# A minibinder for a PIN family toxin

Our target is a putative bacterial toxin-antitoxin system toxin component of the PIN family.

Target sequence: MAKERVILDVNVWISGLLWTGTPNRLIQAAEDGDLTLVTTPAIVEEIRGAFARPKFAARITALNTSMGELMESLLSIVEVIQDPRIEAVISQDPDDDKILACAVAAGAGSIVSGDHHLLALKRYSGIPIVTPKQFWDAWAKRPE

Starting minibinder: QRRARRLIRALIAKRRALVREYFQVIESSPDPEERRAKLFDIIQPIRAVRREIRRAMREARRQ

Here is the predicted structure of the unmutated complex.
């Protein structure tokens, strides 16, 4: 029984690590070993850079944590693959291109995003692009 | 039980060392391609160490 391989976009990672909700439930499921979150070093760097933004400082303080502890949590959960080569512009946003390329290289079953640009694609290379809620609702009904 | 606690502490220290190395590479490696190659080698084993910690904790709880 193979574990589902899932790509989270950067904002889903941030939301899941800083707030309760469906993104956090996905991270917890991966922590429990029920699914596999796959990423690349480039995406990890982007997540780290996002945590440094001033808009998250108050929330990090409120959680009594640090960027170091948040990154340790993320690094302890993810399966990492090498950054795939992006030979051509896939979308209008280079950050979206990293997510799409990772999904193909990882053999992912799903891409989870709240970004309307990614969601508008609906699928990429046969891989569905869904919101955290859409993924979780389908995930909760899966046969064991 | 003394051995289980020693093993868990060693694994936690190993994970912390890898995370520390992650941040050191970010600070010391300005070339993005070279940096990302180094990070791949550091990040890849961290998940395995975490699984070992969880296994060791489960086995310690059974004793």
């Amino acid at each position: 029984m193979a574990k589902e391989r899932v790509i989270l976009d950067v904002n889903v990672w941030i939301s899941g690590l800083l707030w309760t909700g469906t993104p956090n439930r996905l991270i917890q499921a991966a922590e429990d070993g029920d699914l596999t979150l796959v990423t690349t070093p480039a995406i990890v760097e982007e997540i780290r850079g996002a945590f440094a933004r001033p808009k998250f400082a108050a929330r990090i303080t409120a959680l009594n944590t640090s960027m170091g502890e948040l990154m340790e949590s993320l690094l302890s959960i993810v399966e990492v693959i090498q950054d795939p080569r992006i030979e051509a512009v896939i979308s209008q946003d280079p950050d979206d291109d990293k997510i799409l390329a990772c999904a193909v290289a990882a053999g992912a079953g799903s891409i989870v995003s709240g970004d309307h640009h990614l969601l508008a694609l609906k699928r990429y290379s046969g891989i569905p692009i869904v919101t955290p809620k859409q993924f979780w609702d389908a995930w909760a009904k899966r046969p064991e | 039980q003394r051995r289980a606690r020693r093993l868990i502490r060693a694994l936690i220290a190993k994970r912390r060392a890898l995370v520390r190395e992650y941040f050191q590479v970010i600070e010391s490696s300005p070339d993005p391609e070279e940096r990302r190659a180094k990070l791949f080698d550091i990040i890849q084993p961290i998940r395995a160490v975490r699984r070992e910690i969880r296994r060791a904790m489960r086995e310690a709880r059974r004793q």

All the structures and binding effects here are computed estimates, and it would take experiments to confirm them.

## Around the target's V80 and L75

We begin with the binder mutation F40M, which comes out far behind the starting design in the prediction. F40, on the binder's second helix, lies against the target's V80, I81 and Q82. With methionine there, the complex cannot be placed reliably. A flexible chain may be a poor substitute for a broad, rigid ring on this stretch.

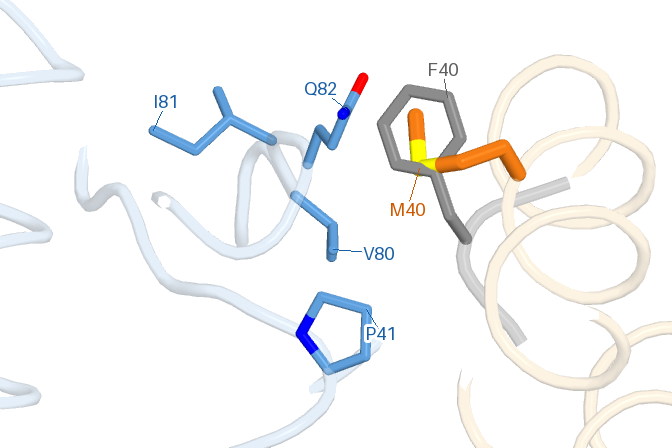
F40M near the target's P41, V80, I81 and Q82, with the old side chain gray, the new one orange and target residues blue. In every panel, a dashed line is a polar contact in that particular model; a bond that most other predictions lack is treated as absent in the text.

One helical turn along, I43K also falls far behind. The binder's I43 rests on the target's L75 and V80, and the lysine variant has no dependable binding arrangement. Putting a long, charged side chain among these hydrophobic neighbors probably costs too much.

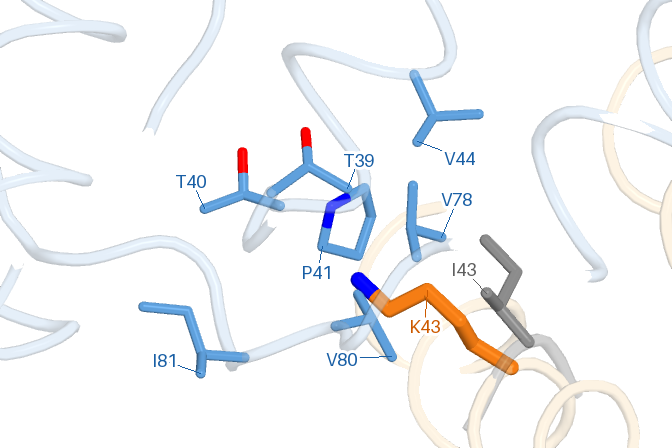
I43K laid onto the earlier design's pose, near the target's P41, V44, V78 and V80.

On the binder's first helix, Y22E trails by a wide margin in the prediction. The tyrosine spans the target's V44, R48, M71 and L75, a largely nonpolar surface. You might expect glutamate to pair with R48, but no trustworthy complex emerges. The loss of the ring likely outweighs any such attraction.

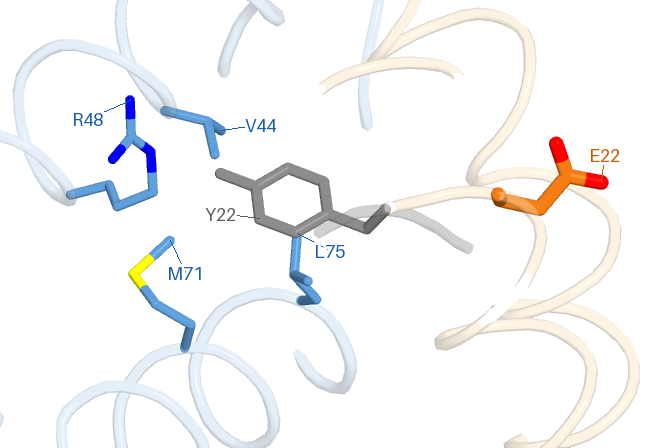
Y22E laid onto the earlier design's pose, beside the target's V44, R48, M71 and L75.

Next is Q44L, and it too comes out far behind. The binder's Q44, on the second helix, touches the target's V80, so leucine looks like a reasonable partner. Yet the variant's placement is uncertain, and the original contact doesn't explain why. Perhaps the polar amide matters beside the target's strand.

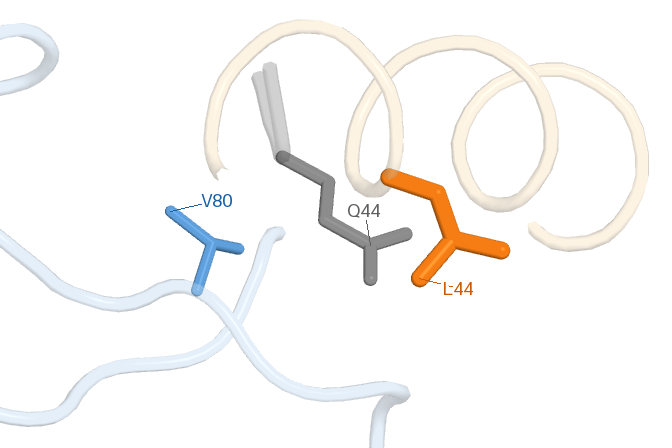
Q44L beside the target's V80.

With I46S, the prediction puts the variant far behind. The isoleucine reaches from the binder's second helix to the target's L75 and S76. Serine is smaller and polar, and it leaves the modelled complex unsettled, plausibly because L75 loses a hydrophobic partner.

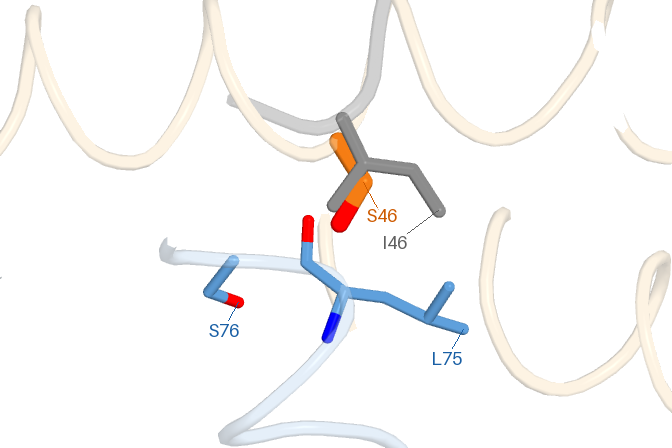
I46S beside the target's L75 and S76.

F40H likewise finishes a long way behind. Histidine keeps an aromatic ring at the position facing the target's V80, I81 and Q82, but the prediction finds no convincing fit. Its ring is smaller and more polar than phenylalanine's, which suggests that being aromatic is not enough.

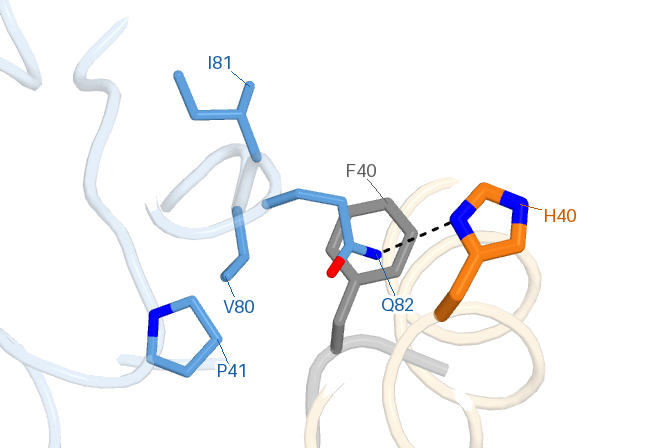
F40H near the target's P41, V80, I81 and Q82.

## From the target's E31 to its R48

R50N comes out behind in the prediction. Farther along the binder's second helix, R50 touches the target's E31 and S76 and hydrogen-bonds to the E31 backbone. Asparagine stays against S76 and bonds to the backbone of L75 and S76, but leaves E31. Elsewhere, the binder's R36 switches its salt bridge from the target's E45 to D83, and the binder's Q44 leaves the target's V80. Giving up E31 may be part of the cost.

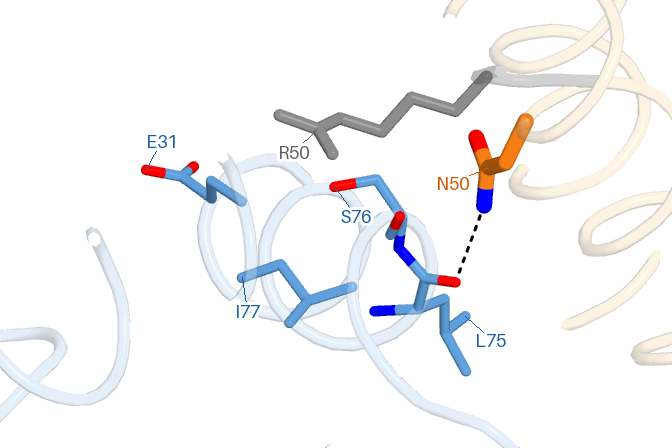
R50N with the target's E31, L75, S76 and I77.

I46A lands far behind. Where isoleucine meets the target's L75 and S76, alanine offers only a methyl group, and the complex again has no reliable arrangement. Since alanine is nonpolar and fares much like serine, missing bulk is the likelier explanation for both.

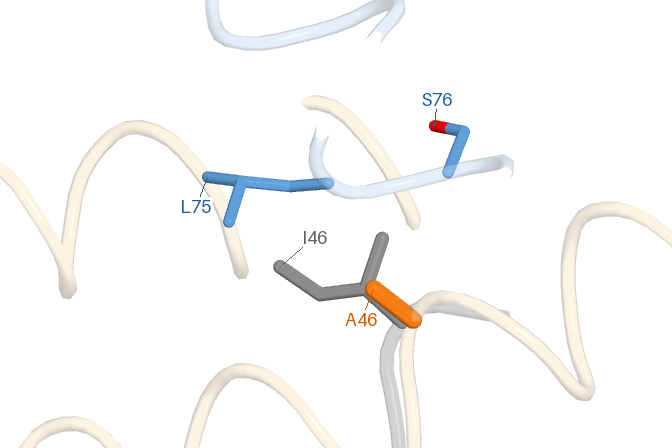
I46A beside the target's L75 and S76.

For Y22N, the predicted result is also far behind. Asparagine is too short to cover the target's V44, R48, M71 and L75 as tyrosine does, and the variant's position on the target is unresolved. This side chain is neutral, so charge alone is unlikely to explain the glutamate result. Both mutations remove the large ring.

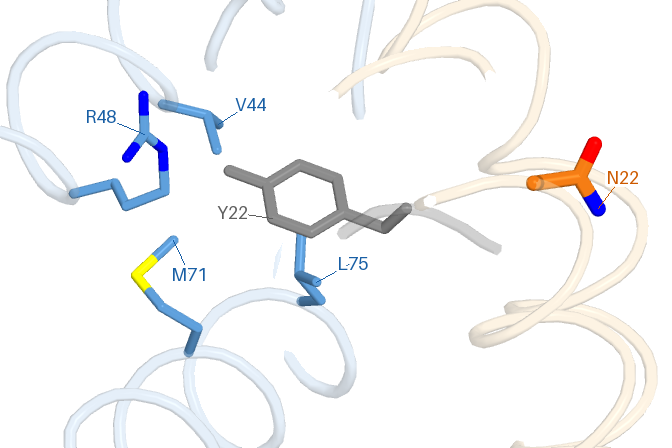
Y22N laid onto the earlier design's pose, beside the target's V44, R48, M71 and L75.

## Around the target's P41 and E45

L39V comes out ahead in the prediction and becomes the incumbent, the design we now build on and compare against. On the binder's second helix, L39 leans on the target's acidic E45, whereas the shorter valine meets P41, a more natural partner for a hydrocarbon. The binder's Q44 trades its side-on contact with the target's V80 for a hydrogen bond to that residue's backbone. Meanwhile, the binder's I26 and R35 lose close packing with the target's R48 and E45, respectively. A smaller residue may let the helix seat more comfortably.

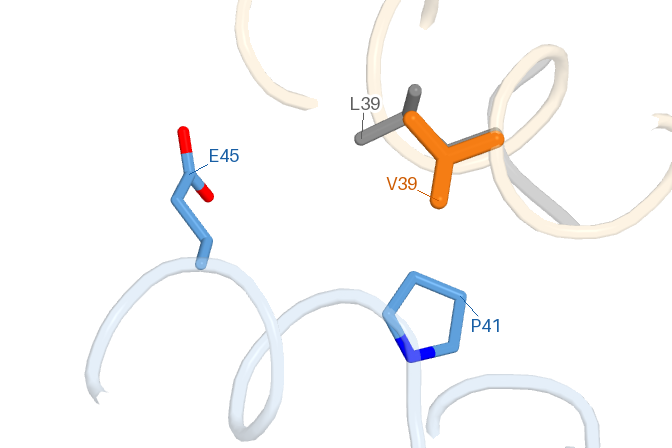
L39V with the target's P41 and E45.

F40Y comes out about level with the incumbent, so phenylalanine stays. Tyrosine covers the same target residues, V80, I81 and Q82. It preserves the six-membered ring, and its added hydroxyl appears to be tolerated without contributing much.

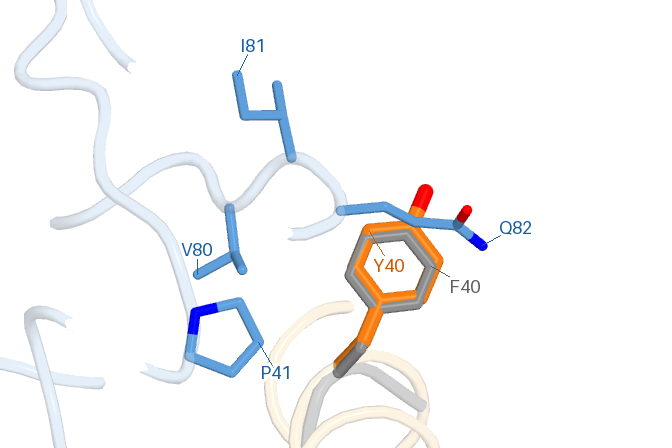
F40Y near the target's P41, V80, I81 and Q82.

The prediction puts V39T ahead, and we carry threonine forward. Valine rests against the target's P41, while threonine only grazes it, so direct contact doesn't explain the gain. On the binder's first helix, F23 picks up the target's R48, and I26 picks up E45 and R48. The binder's Y22 lets go of the target's R48 and M71, and its Q44 loses the hydrogen bond to V80. A small, partly polar residue may suit the neighborhood of E45, or the benefit may come from this resettling.

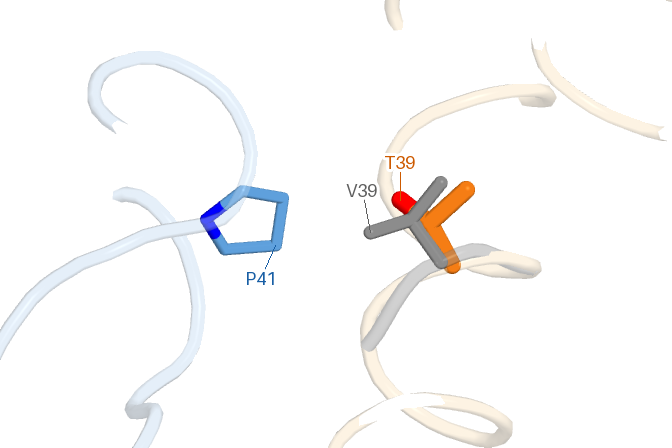
V39T beside the target's P41.

I26V finishes roughly even in the prediction and is not kept. The binder's I26 touches the target's E45 and R48, and valine, one carbon smaller, retains only R48. The extra reach to E45 seems to matter little.

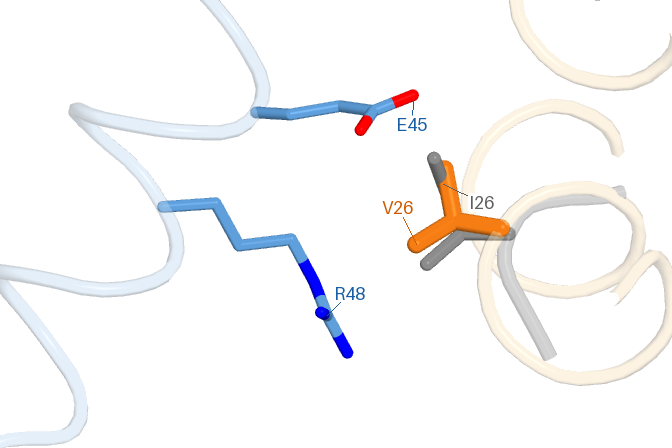
I26V with the target's E45 and R48.

## Along the binder's second helix

Now F40M is tried with T39 in place, and it comes out behind the incumbent. This time the complex can be modelled, and methionine touches the target's P41, V80, I81 and Q82, just as phenylalanine does in this background. Notice that the same neighbors need not mean the same fit. The flat ring probably covers them better and has less flexibility to lose on binding.

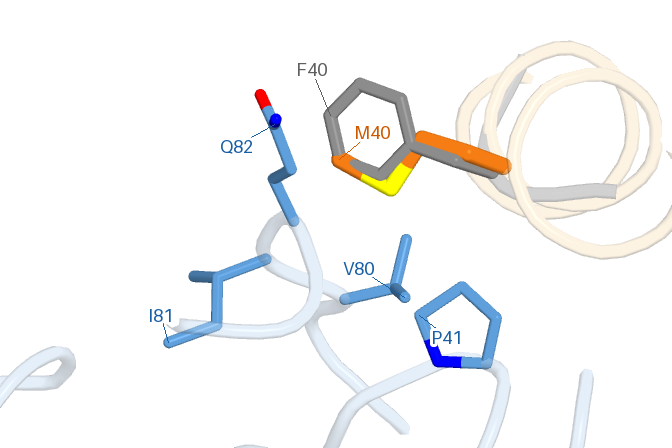
F40M in the T39 background, near the target's P41, V80, I81 and Q82.

R50H moves ahead in the prediction and gives us a new incumbent. Histidine keeps arginine's contacts with the target's E31 and S76, but its hydrogen bond goes to the E31 side chain instead of the backbone. The binder's R54 now reaches E31 and forms a salt bridge, and the binder's R47 settles against the target's I77. Asparagine is also shorter than arginine, so shortening alone seems insufficient. Histidine plausibly holds on to E31 while leaving room for R54.

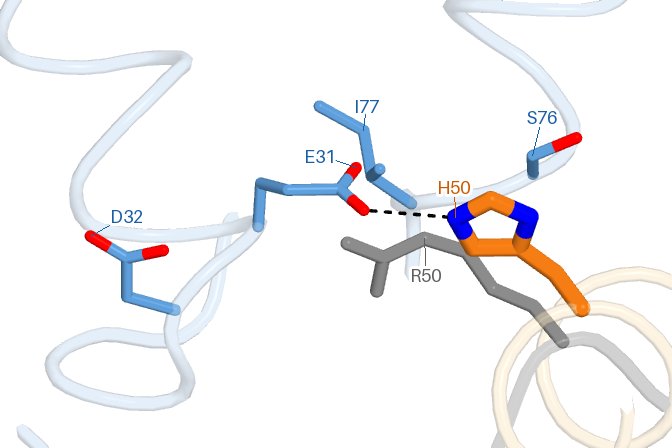
R50H with the target's E31, D32, S76 and I77.

With I43T, the prediction is about tied, and isoleucine remains. Threonine keeps the target's V80 but loses L75. The binder's Q44 gains a hydrogen bond to the V80 backbone, its R47 shifts from the target's S76 and I77 to E79, and its Y22 leaves the target's V44. These changes may offset each other. A compact, neutral, branched residue seems easier to accommodate here than lysine, although lysine was tried in a different background.

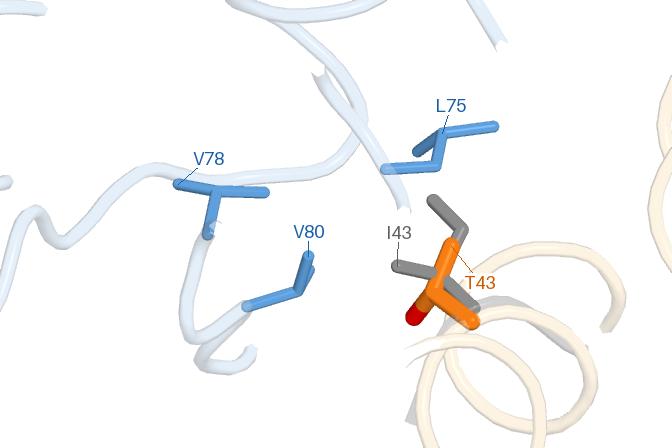
I43T with the target's L75, V78 and V80.

R35Y drops behind in the prediction. Near the start of the binder's second helix, R35 lies against the target's E45 and forms a salt bridge with it. Tyrosine keeps the contact but cannot supply the charge. The binder's R36 also loses its packing against E45, while its R47 gains the target's V78. The weakened hold on E45 is the likely cost.

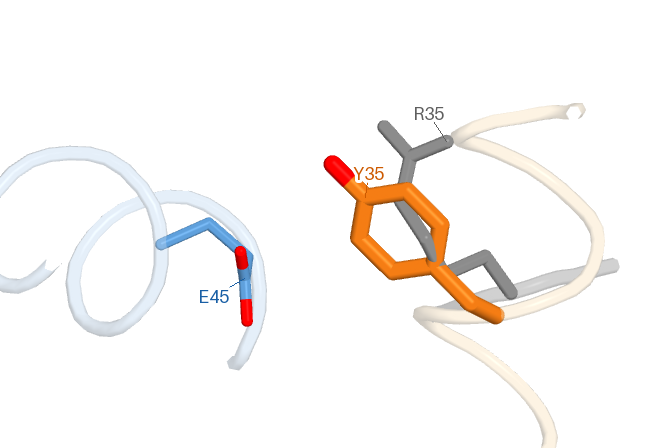
R35Y beside the target's E45.

F40Y, now alongside T39 and H50, comes out about level with the incumbent and is not adopted. Both rings meet the target's V80, I81 and Q82. As before, the hydroxyl seems to make little difference.

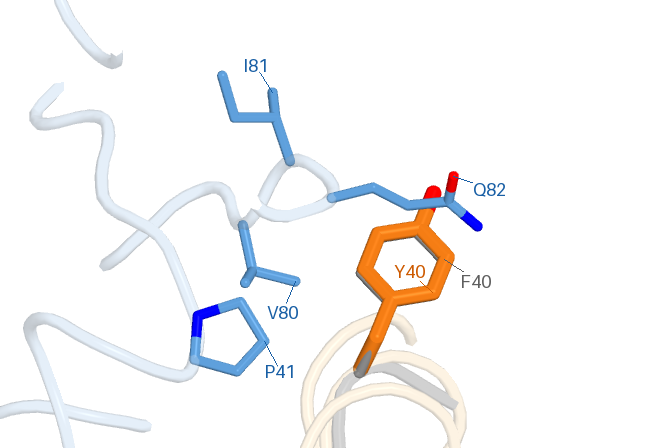
F40Y in the T39/H50 background, near the target's P41, V80, I81 and Q82.

## The whole interface

The best design overall is L39T/R50H, with the threonine reached by way of valine. It comes out far ahead of the start in the prediction, and its interface is modelled with confidence.

Final minibinder: QRRARRLIRALIAKRRALVREYFQVIESSPDPEERRAKTFDIIQPIRAVHREIRRAMREARRQ

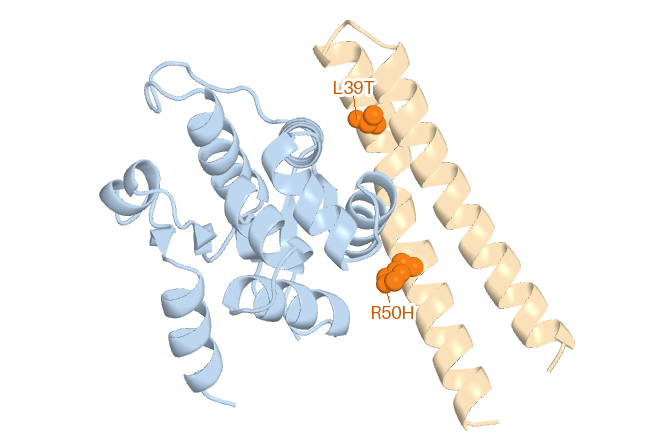
The final complex, with the target pale blue, the binder pale orange and the mutated side chains T39 and H50 as orange spheres.

So what does this target want from a binder? The predictions favor substantial hydrophobic side chains across its nonpolar surface. That means tyrosine at binder position 22 against the target's V44 and L75, isoleucine at 46 against L75, and phenylalanine or tyrosine at 40 over V80, I81 and Q82. They disfavor glutamate or asparagine at 22, serine or alanine at 46, and methionine or histidine at 40.

Around that core, the predictions favor partners for the target's acidic residues. The binder's R35 and R36 pair with E45, H50 hydrogen-bonds to E31, and R54 forms salt bridges with E31 and D32. Tyrosine at 35 and asparagine at 50 both fare worse. The binder's R15 pairs with the target's E72, and its F23 covers R48, G68 and M71, though neither position is tested by mutation.

Elsewhere on the binder, the predictions favor a small residue at 39, with threonine the best of those tried, and glutamine over leucine at 44. Position 26 accepts isoleucine or valine, and position 43 accepts isoleucine or threonine, with lysine the side chain to avoid.